The target is a carrier domain-containing protein from a Verrucomicrobiota bacterium, possibly a single domain of it.

Target sequence: MPTELTDEQIKKVNHEFRRCREGTAEAIINLRRTGDTALIPEILRGIVWRYVRPEAREQVEKASLETPLSALGMDSLMMLEVVLDVQDALDVTVEDAELRRVKTFNDVSELLMQRFTEIHQAA

Starting nanobody, numbered sequentially: QVQLVESGGGLVQAGGSLRLSCAASGSVSSINSMGWYRQAPGKQRELVAVIYGEFLILYADSVEGRSTISSDNAKNTVYLQLSSLKPEDTAVYYCNARIIIDKRTGRREAYWGQGTQVTVSS

Folding the sequences together gives this model.
């Protein structure tokens, strides 16, 4: 599963995630290289940072994993945009029923870690 | 291989209506999401409306109440009905679909249409 990425793949990730928090594209590249799911919470934070209002960005930087996503001022459209970007970043799919169960950064991160493992690290 | 073909764009006077269509063809196994983005000159592309999974439909605030997204699953086609059009709706409208390519794992690929121009005159 971990593979060496081509220069074109790296350029594509850097371009697609350029508006996210600094370091997000690098974390995505490292995840694809290593399969280290511990990178997923910070990737998620970096994507959420892009979609919240600018005045909420400091709160996103400081948010604990137990912070409710609703406390960051996220509405349903923002959440869906985050989900779409996360699916692209991690190459995973999230079911609509699963979206109803998640309330915090940790809920989302754990779901994504599980899906990434199932999709990319299955024997 | 999946191709998305948009149609229905054009020039419309303010207050008018248009219906956009996007047909997916090729090896369409299962659709994770299908919907519409738009990009006005000098602006970032923005999500307009999307059907996600079986039941989740969401609209951008700018078109809520003036648009309806619907699907014909037998034809792998999504429609966007736009009404009460404003000059601010002028943009290229792009169909986007995310297709599940491995049903066991849920792995997916994203596809984009070529875009269809909508121009709303005042």
């Amino acid at each position: 599963m971990p593979t060496e990425l081509t220069d074109e793949q790296i350029k594509k990730v850097n371009h697609e995630f350029r508006r996210c928090r600094e370091g997000t594209a690098e974390a995505i590249i490292n995840l694809r290289r290593t399969g280290d799911t511990a990178l997923i919470p910070e990737i998620l934070r970096g994507i959420v940072w892009r979609y919240v209002r600018p005045e909420a960005r400091e709160q996103v930087e400081k948010a604990s994993l137990e912070t409710p996503l609703s406390a960051l001022g996220m509405d349903s459209l923002m959440m869906l945009e985050v989900v779409l970007d996360v699916q692209d970043a991690l190459d995973v799919t999230v079911e609509d029923a699963e979206l109803r169960r998640v309330k915090t950064f940790n809920d989302v991160s754990e779901l994504l870690m599980q899906r990434f493992t199932e999709i990319h690290q299955a024997a | 291989q999946v191709q998305l073909v948009e149609s229905g764009g054009g020039l419309v006077q303010a207050g008018g209506s248009l219906r956009l269509s996007c047909a997916a063809s090729g090896s369409v196994s299962s659709i994770n999401s299908m919907g519409w983005y738009r990009q006005a000159p000098g602006k970032q592309r923005e999500l307009v409306a999307v059907i996600y999974g079986e039941f989740l439909i969401l609209y951008a605030d700018s078109v809520e109440g003036r648009s309806t997204i619907s699907s014909d699953n037998a034809k792998n086609t999504v429609y966007l009905q736009l009404s009460s059009l404003k000059p601010e709706d002028t943009a290229v409208y792009y169909c986007n679909a995310r297709i599940i390519i491995d049903k066991r794992t849920g792995r997916r690929e994203a596809y984009w249409g070529q875009g269809t121009q909508v121009t709303v005159s005042s």

Everything said here about structure and binding comes from computational prediction, not measurement.

## Variant 1: E54G and F55R

In the binder's CDR2, the backbone of E54 hydrogen-bonds to target D96, which F55 only grazes. How does E54G with F55R compare with the starting design, our first incumbent?

Prediction: The pair is expected to reduce affinity, and no reliable binding pose emerges. Glycine could still make a backbone hydrogen bond but may loosen the loop, though neither substitution is tested alone.

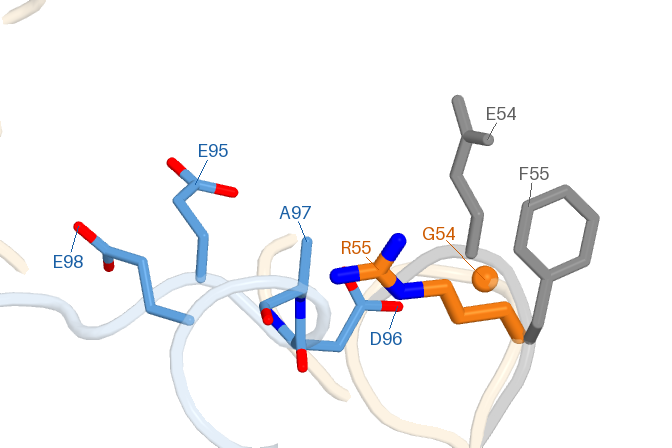
E54G and F55R on the earlier design's pose near target E95, D96, A97 and E98, with old side chains gray, new ones orange and target residues blue. In every panel, a dashed line is a polar contact in that particular model; the text goes by what most predictions agree on, which may be fewer bonds.

## Variant 2: F55Y and A110D

Binder F55 brushes target D96, while A110 in CDR3 has no steady contact. What do F55Y and A110D do together?

Prediction: They are expected to reduce affinity, leaving the pose uncertain. An added carboxylate may be unwelcome on this acidic target surface, but the tyrosine could also be responsible.

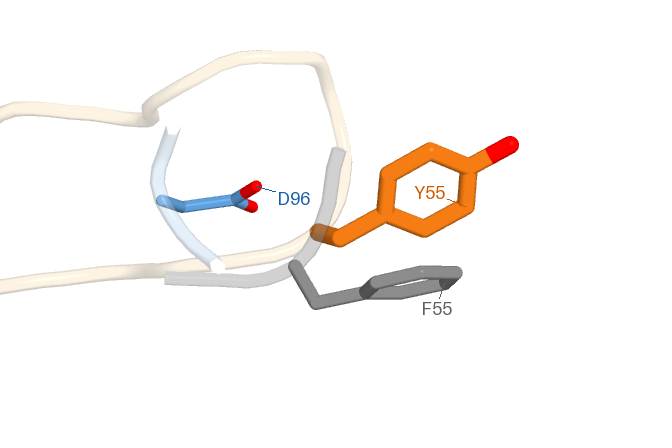
F55Y on the earlier design's pose, beside target D96.

## Variant 3: Y52G

Binder Y52 in CDR2 packs against target L80, L84, Q87, D96 and L99, and hydrogen-bonds to Q87 and the V94 backbone. What follows from Y52G?

Prediction: Glycine is expected to reduce affinity, with no dependable pose. Removing the side chain probably sacrifices both hydrophobic packing and hydrogen bonds.

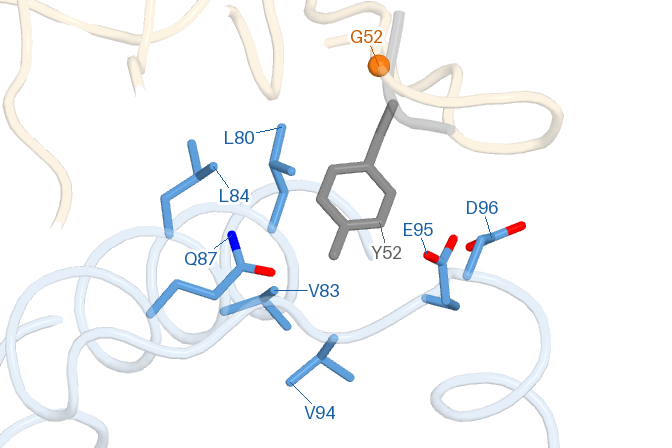
Y52G among target L80, L84, Q87, V94 and D96.

## Variant 4: Y52K

The same binder tyrosine touches both the target's leucines and its acidic D96. How does Y52K fare?

Prediction: Lysine is also expected to reduce affinity, and the pose is unresolved. A flexible, charged chain is probably a poor replacement for a flat ring among leucines, even with an acid nearby.

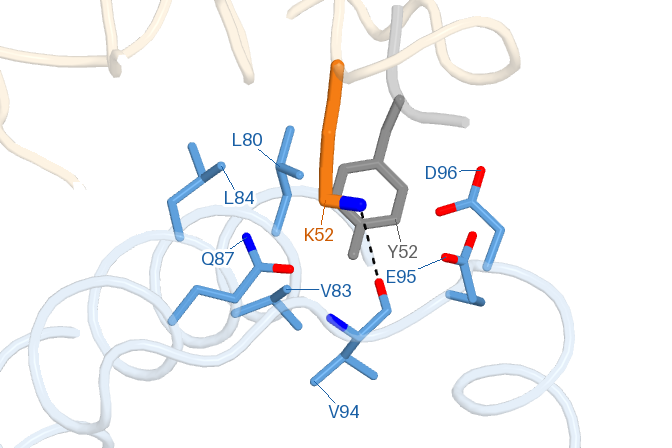
Y52K among target L80, L84, Q87, V94 and D96.

## Variant 5: N32S and R107Y

Binder N32 in CDR1 hydrogen-bonds to target Q87, and R107 in CDR3 packs and forms a salt bridge with target D91. What is the effect of N32S with R107Y?

Prediction: This variant is expected to reduce affinity and has no trustworthy pose. Serine may be too short to reach Q87, and tyrosine cannot form a salt bridge. Either loss could matter.

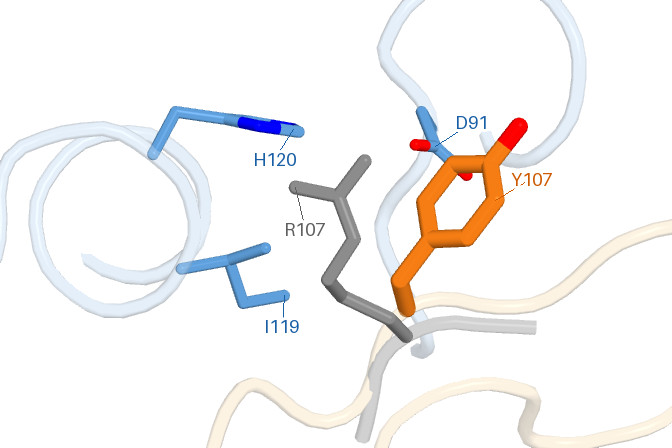
R107Y on the earlier design's pose, near target D91, I119 and H120.

## Variant 6: F55R and R104E

Binder F55 lies at the edge of target D96, and R104 in CDR3 has no steady partner. What happens with F55R and R104E?

Prediction: The pair is expected to enhance affinity and becomes the incumbent. R55 still only grazes D96, E104 brushes target I119, and binder R108 shifts its packing from target D88 to D91. These small changes neither explain the gain nor show which substitution earns it. Since F55R is tolerated here, E54G becomes the likelier problem in variant 1.

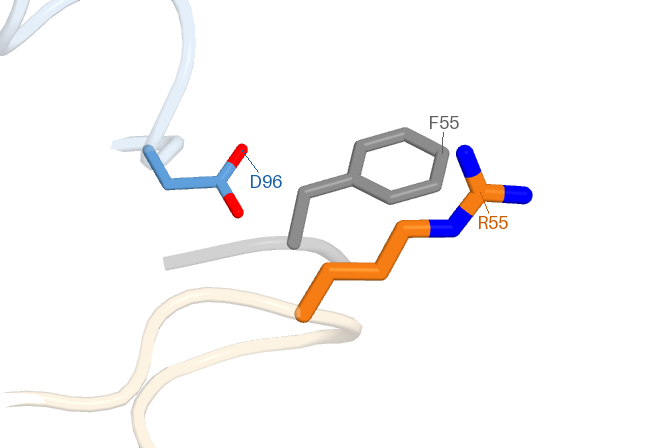
F55R beside target D96.

## Variant 7: Y52Q and T105V

Binder Y52 retains its leucine packing and hydrogen bonds, while T105 in CDR3 lightly touches target I119 and H120. How do Y52Q and T105V compare?

Prediction: They are expected to reduce affinity sharply, and no convincing pose remains. Glutamine can hydrogen-bond but lacks the ring's broad packing surface. That fits the earlier results at position 52, although T105V may contribute.

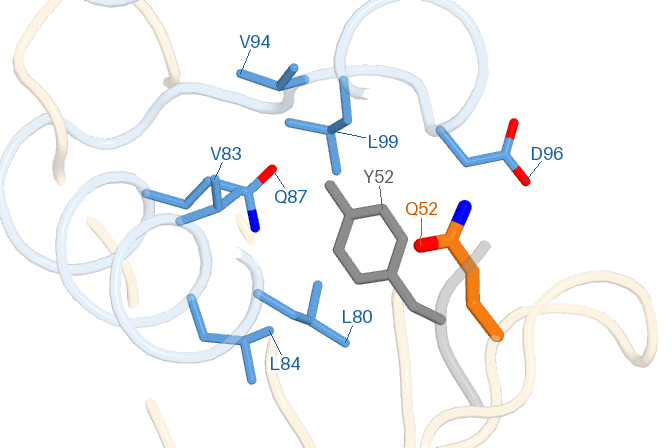
Y52Q on the earlier design's pose, among target L80, L84, Q87, V94 and L99.

## Variant 8: A110K

In the incumbent, binder A110 just reaches D88 on a target helix. What does A110K do?

Prediction: This single substitution is expected to enhance affinity greatly, and it joins F55R and R104E in the incumbent. K110 packs against D88 and forms a salt bridge with it. Lysine apparently supplies the reach and positive charge that alanine lacks.

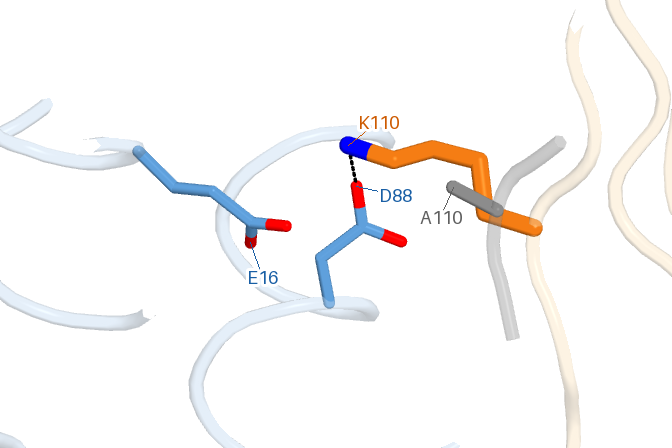
A110K near target E16 and D88.

## Variant 9: Y59V

Binder Y59 in CDR2 makes only glancing contact with target L77. Does Y59V matter?

Prediction: Affinity is expected to stay about the same, so the incumbent stands. V59 grazes L77 too, and binder L56 gains packing against target D96. This aromatic ring seems to contribute little to the interface.

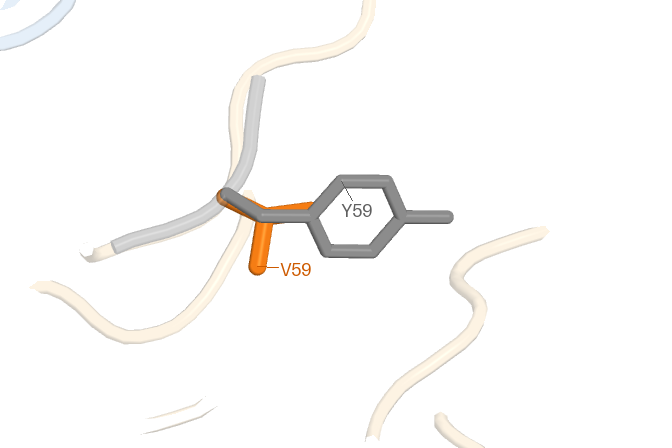
Y59V, with no target residue close enough to be drawn.

## Variant 10: K110Y

Binder K110 packs against target D88 and pairs with its charge. What comes of K110Y?

Prediction: Tyrosine is expected to reduce affinity severely, with no reliable pose. Its bulk and hydroxyl apparently cannot replace the salt bridge.

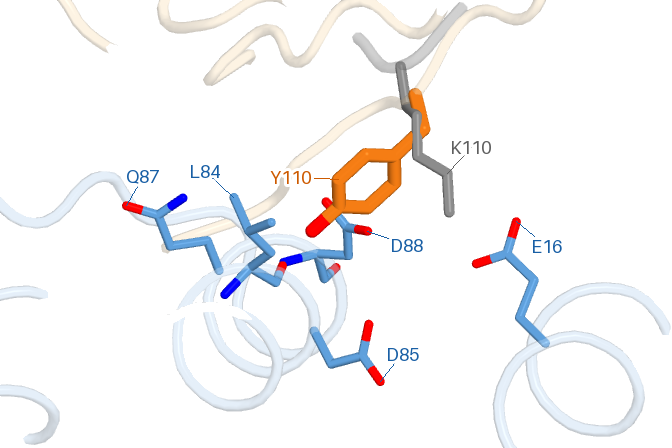
K110Y on the earlier design's pose, near target E16, L84, D85, Q87 and D88.

## Variant 11: N32F and K110R

Binder N32 hydrogen-bonds to target Q87, and K110 bridges to target D88. How does N32F with K110R fare?

Prediction: The combination is expected to reduce affinity greatly, and the pose becomes uncertain. Phenylalanine adds bulk and cannot make the side-chain hydrogen bond. Arginine keeps the charge, so N32F is a plausible cause, but arginine's different shape may also fit poorly.

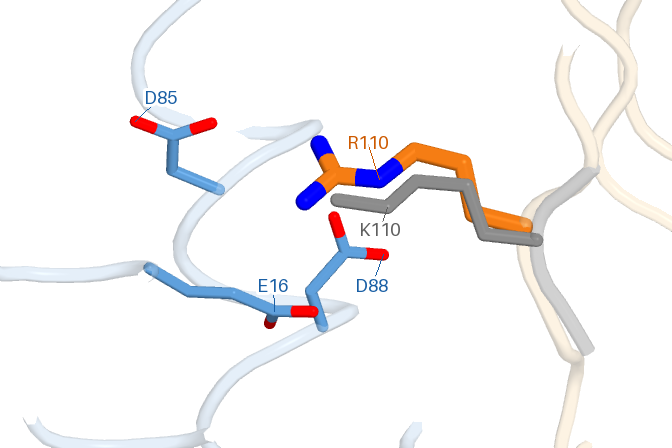
K110R on the earlier design's pose, near target E16, D85 and D88.

## Variant 12: S33Q and Y52S

Binder S33 in CDR1 skims target L84, one of the leucines against which Y52 packs. What results from S33Q and Y52S?

Prediction: Together they are expected to reduce affinity steeply, without a settled pose. Serine keeps a hydroxyl but probably cannot reach tyrosine's partners or cover the leucines. The larger Q33 may add crowding, and the two effects cannot be separated.

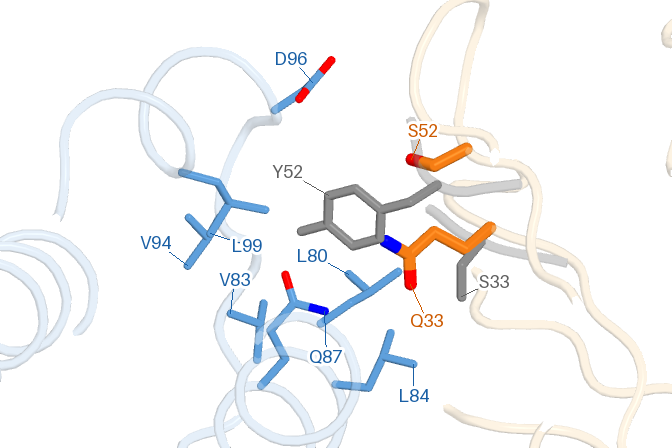
Y52S and S33Q on the earlier design's pose, among target L80, L84, Q87, V94 and L99.

## Variant 13: K110N

Binder K110 meets target D88 through packing and a salt bridge. What does K110N change?

Prediction: Asparagine is expected to reduce affinity markedly, and no credible pose is found. It is polar but shorter and neutral, which suggests that polarity alone is insufficient here.

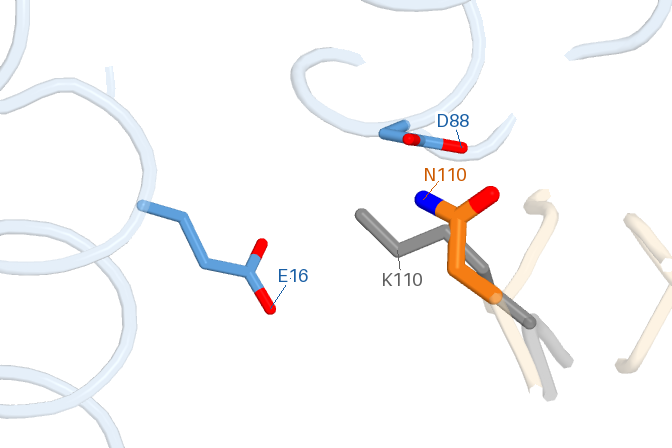
K110N on the earlier design's pose, near target E16 and D88.

## Variant 14: G106V

Binder G106 in CDR3 lightly touches target D91 and I119. What is the effect of G106V?

Prediction: Valine is expected to reduce affinity, despite now packing against I119. Binder R107 regains a salt bridge with D91, while R108 stops packing there. The contacts do not clearly explain the loss, but a branched, nonpolar side chain may sit awkwardly in this loop.

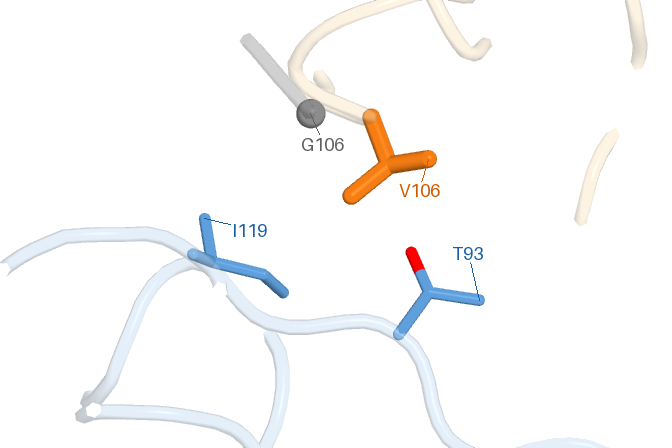
G106V near target T93 and I119.

## Variant 15: S33R and T105N

Binder S33 grazes target L84, and T105 grazes target I119. How do S33R and T105N perform?

Prediction: They are expected to reduce affinity drastically, leaving no dependable pose. Arginine may be too large beside L84, even with the target's acidic E81 and D85 nearby, though T105N could share the blame.

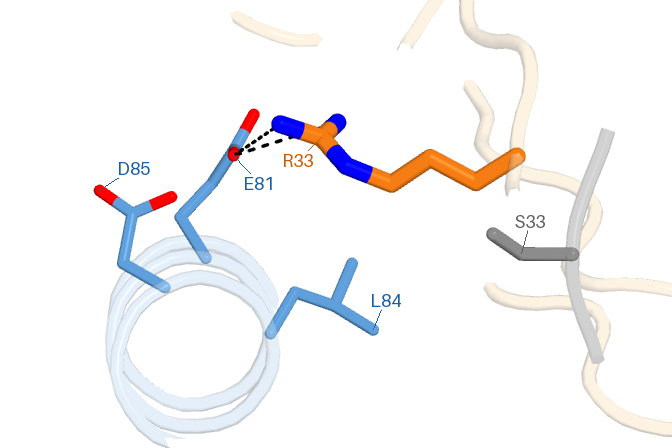
S33R near target E81, L84 and D85.

## Variant 16: G106S

The incumbent still has G106, in light contact with target D91 and I119. What happens with G106S?

Prediction: Serine is expected to enhance affinity, and this variant becomes the incumbent. S106 hydrogen-bonds to T93 in a target loop. New salt bridges join binder R98 to target D85 and binder E109 to target K12. Binder Q44 and I100 lose their packing on target R19 and T93, respectively, and R108 loses its bridge to D88. A small hydroxyl side chain seems to suit T93 in a way valine cannot, although the wider rearrangement may also help.

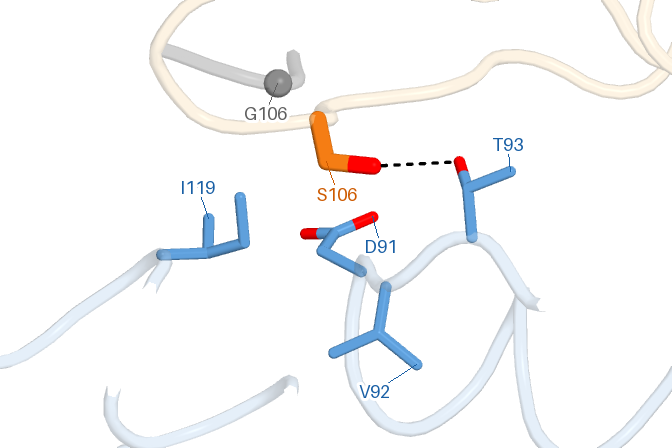
G106S near target D91, V92, T93 and I119.

## Variant 17: I31V

Binder I31 in CDR1 has no steady contact with the target. What does I31V do?

Prediction: It is expected to leave affinity essentially unchanged and is not kept. V31 also lacks steady contact, so trimming one methyl group probably goes unnoticed at the interface.

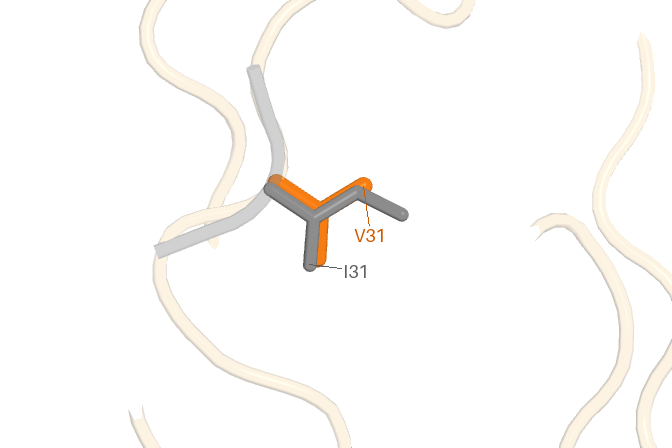
I31V, with no target residue near enough to be drawn.

## What the target wants from a binder

The best design is variant 16, carrying F55R, R104E, G106S and A110K. It has a confidently modelled interface and is expected to enhance affinity greatly relative to the start.

Final sequence: QVQLVESGGGLVQAGGSLRLSCAASGSVSSINSMGWYRQAPGKQRELVAVIYGERLILYADSVEGRSTISSDNAKNTVYLQLSSLKPEDTAVYYCNARIIIDKETSRREKYWGQGTQVTVSS

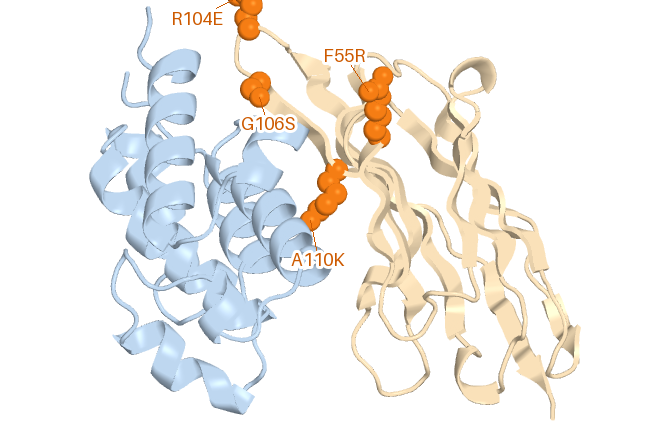
The final complex, with the target pale blue, the binder pale orange and side chains that differ from the start as orange spheres.

The predictions favor hydrophobic cover for the target's helical leucines L77, L80, L84 and L99, supplied by binder L47, V50, Y52 and L58. Tyrosine at 52 combines that packing with hydrogen bonds to target Q87 and the V94 backbone, and every variant replacing it fares worse. Binder N32 also hydrogen-bonds to Q87 and seems worth keeping, although it is only ever changed in pairs.

Beside this patch, the predictions favor well-placed positive charges: binder R98 against target D85 and D88, R108 against D91, and especially K110 against D88. Binder E109 complements target K12, and a small hydroxyl side chain at 106 suits target T93.

The predictions disfavor small or flexible replacements for binder Y52, neutral residues at 110 and valine at 106. Less certainly, they also disfavor an acid at 110, glycine at 54 and large side chains at 32 or 33.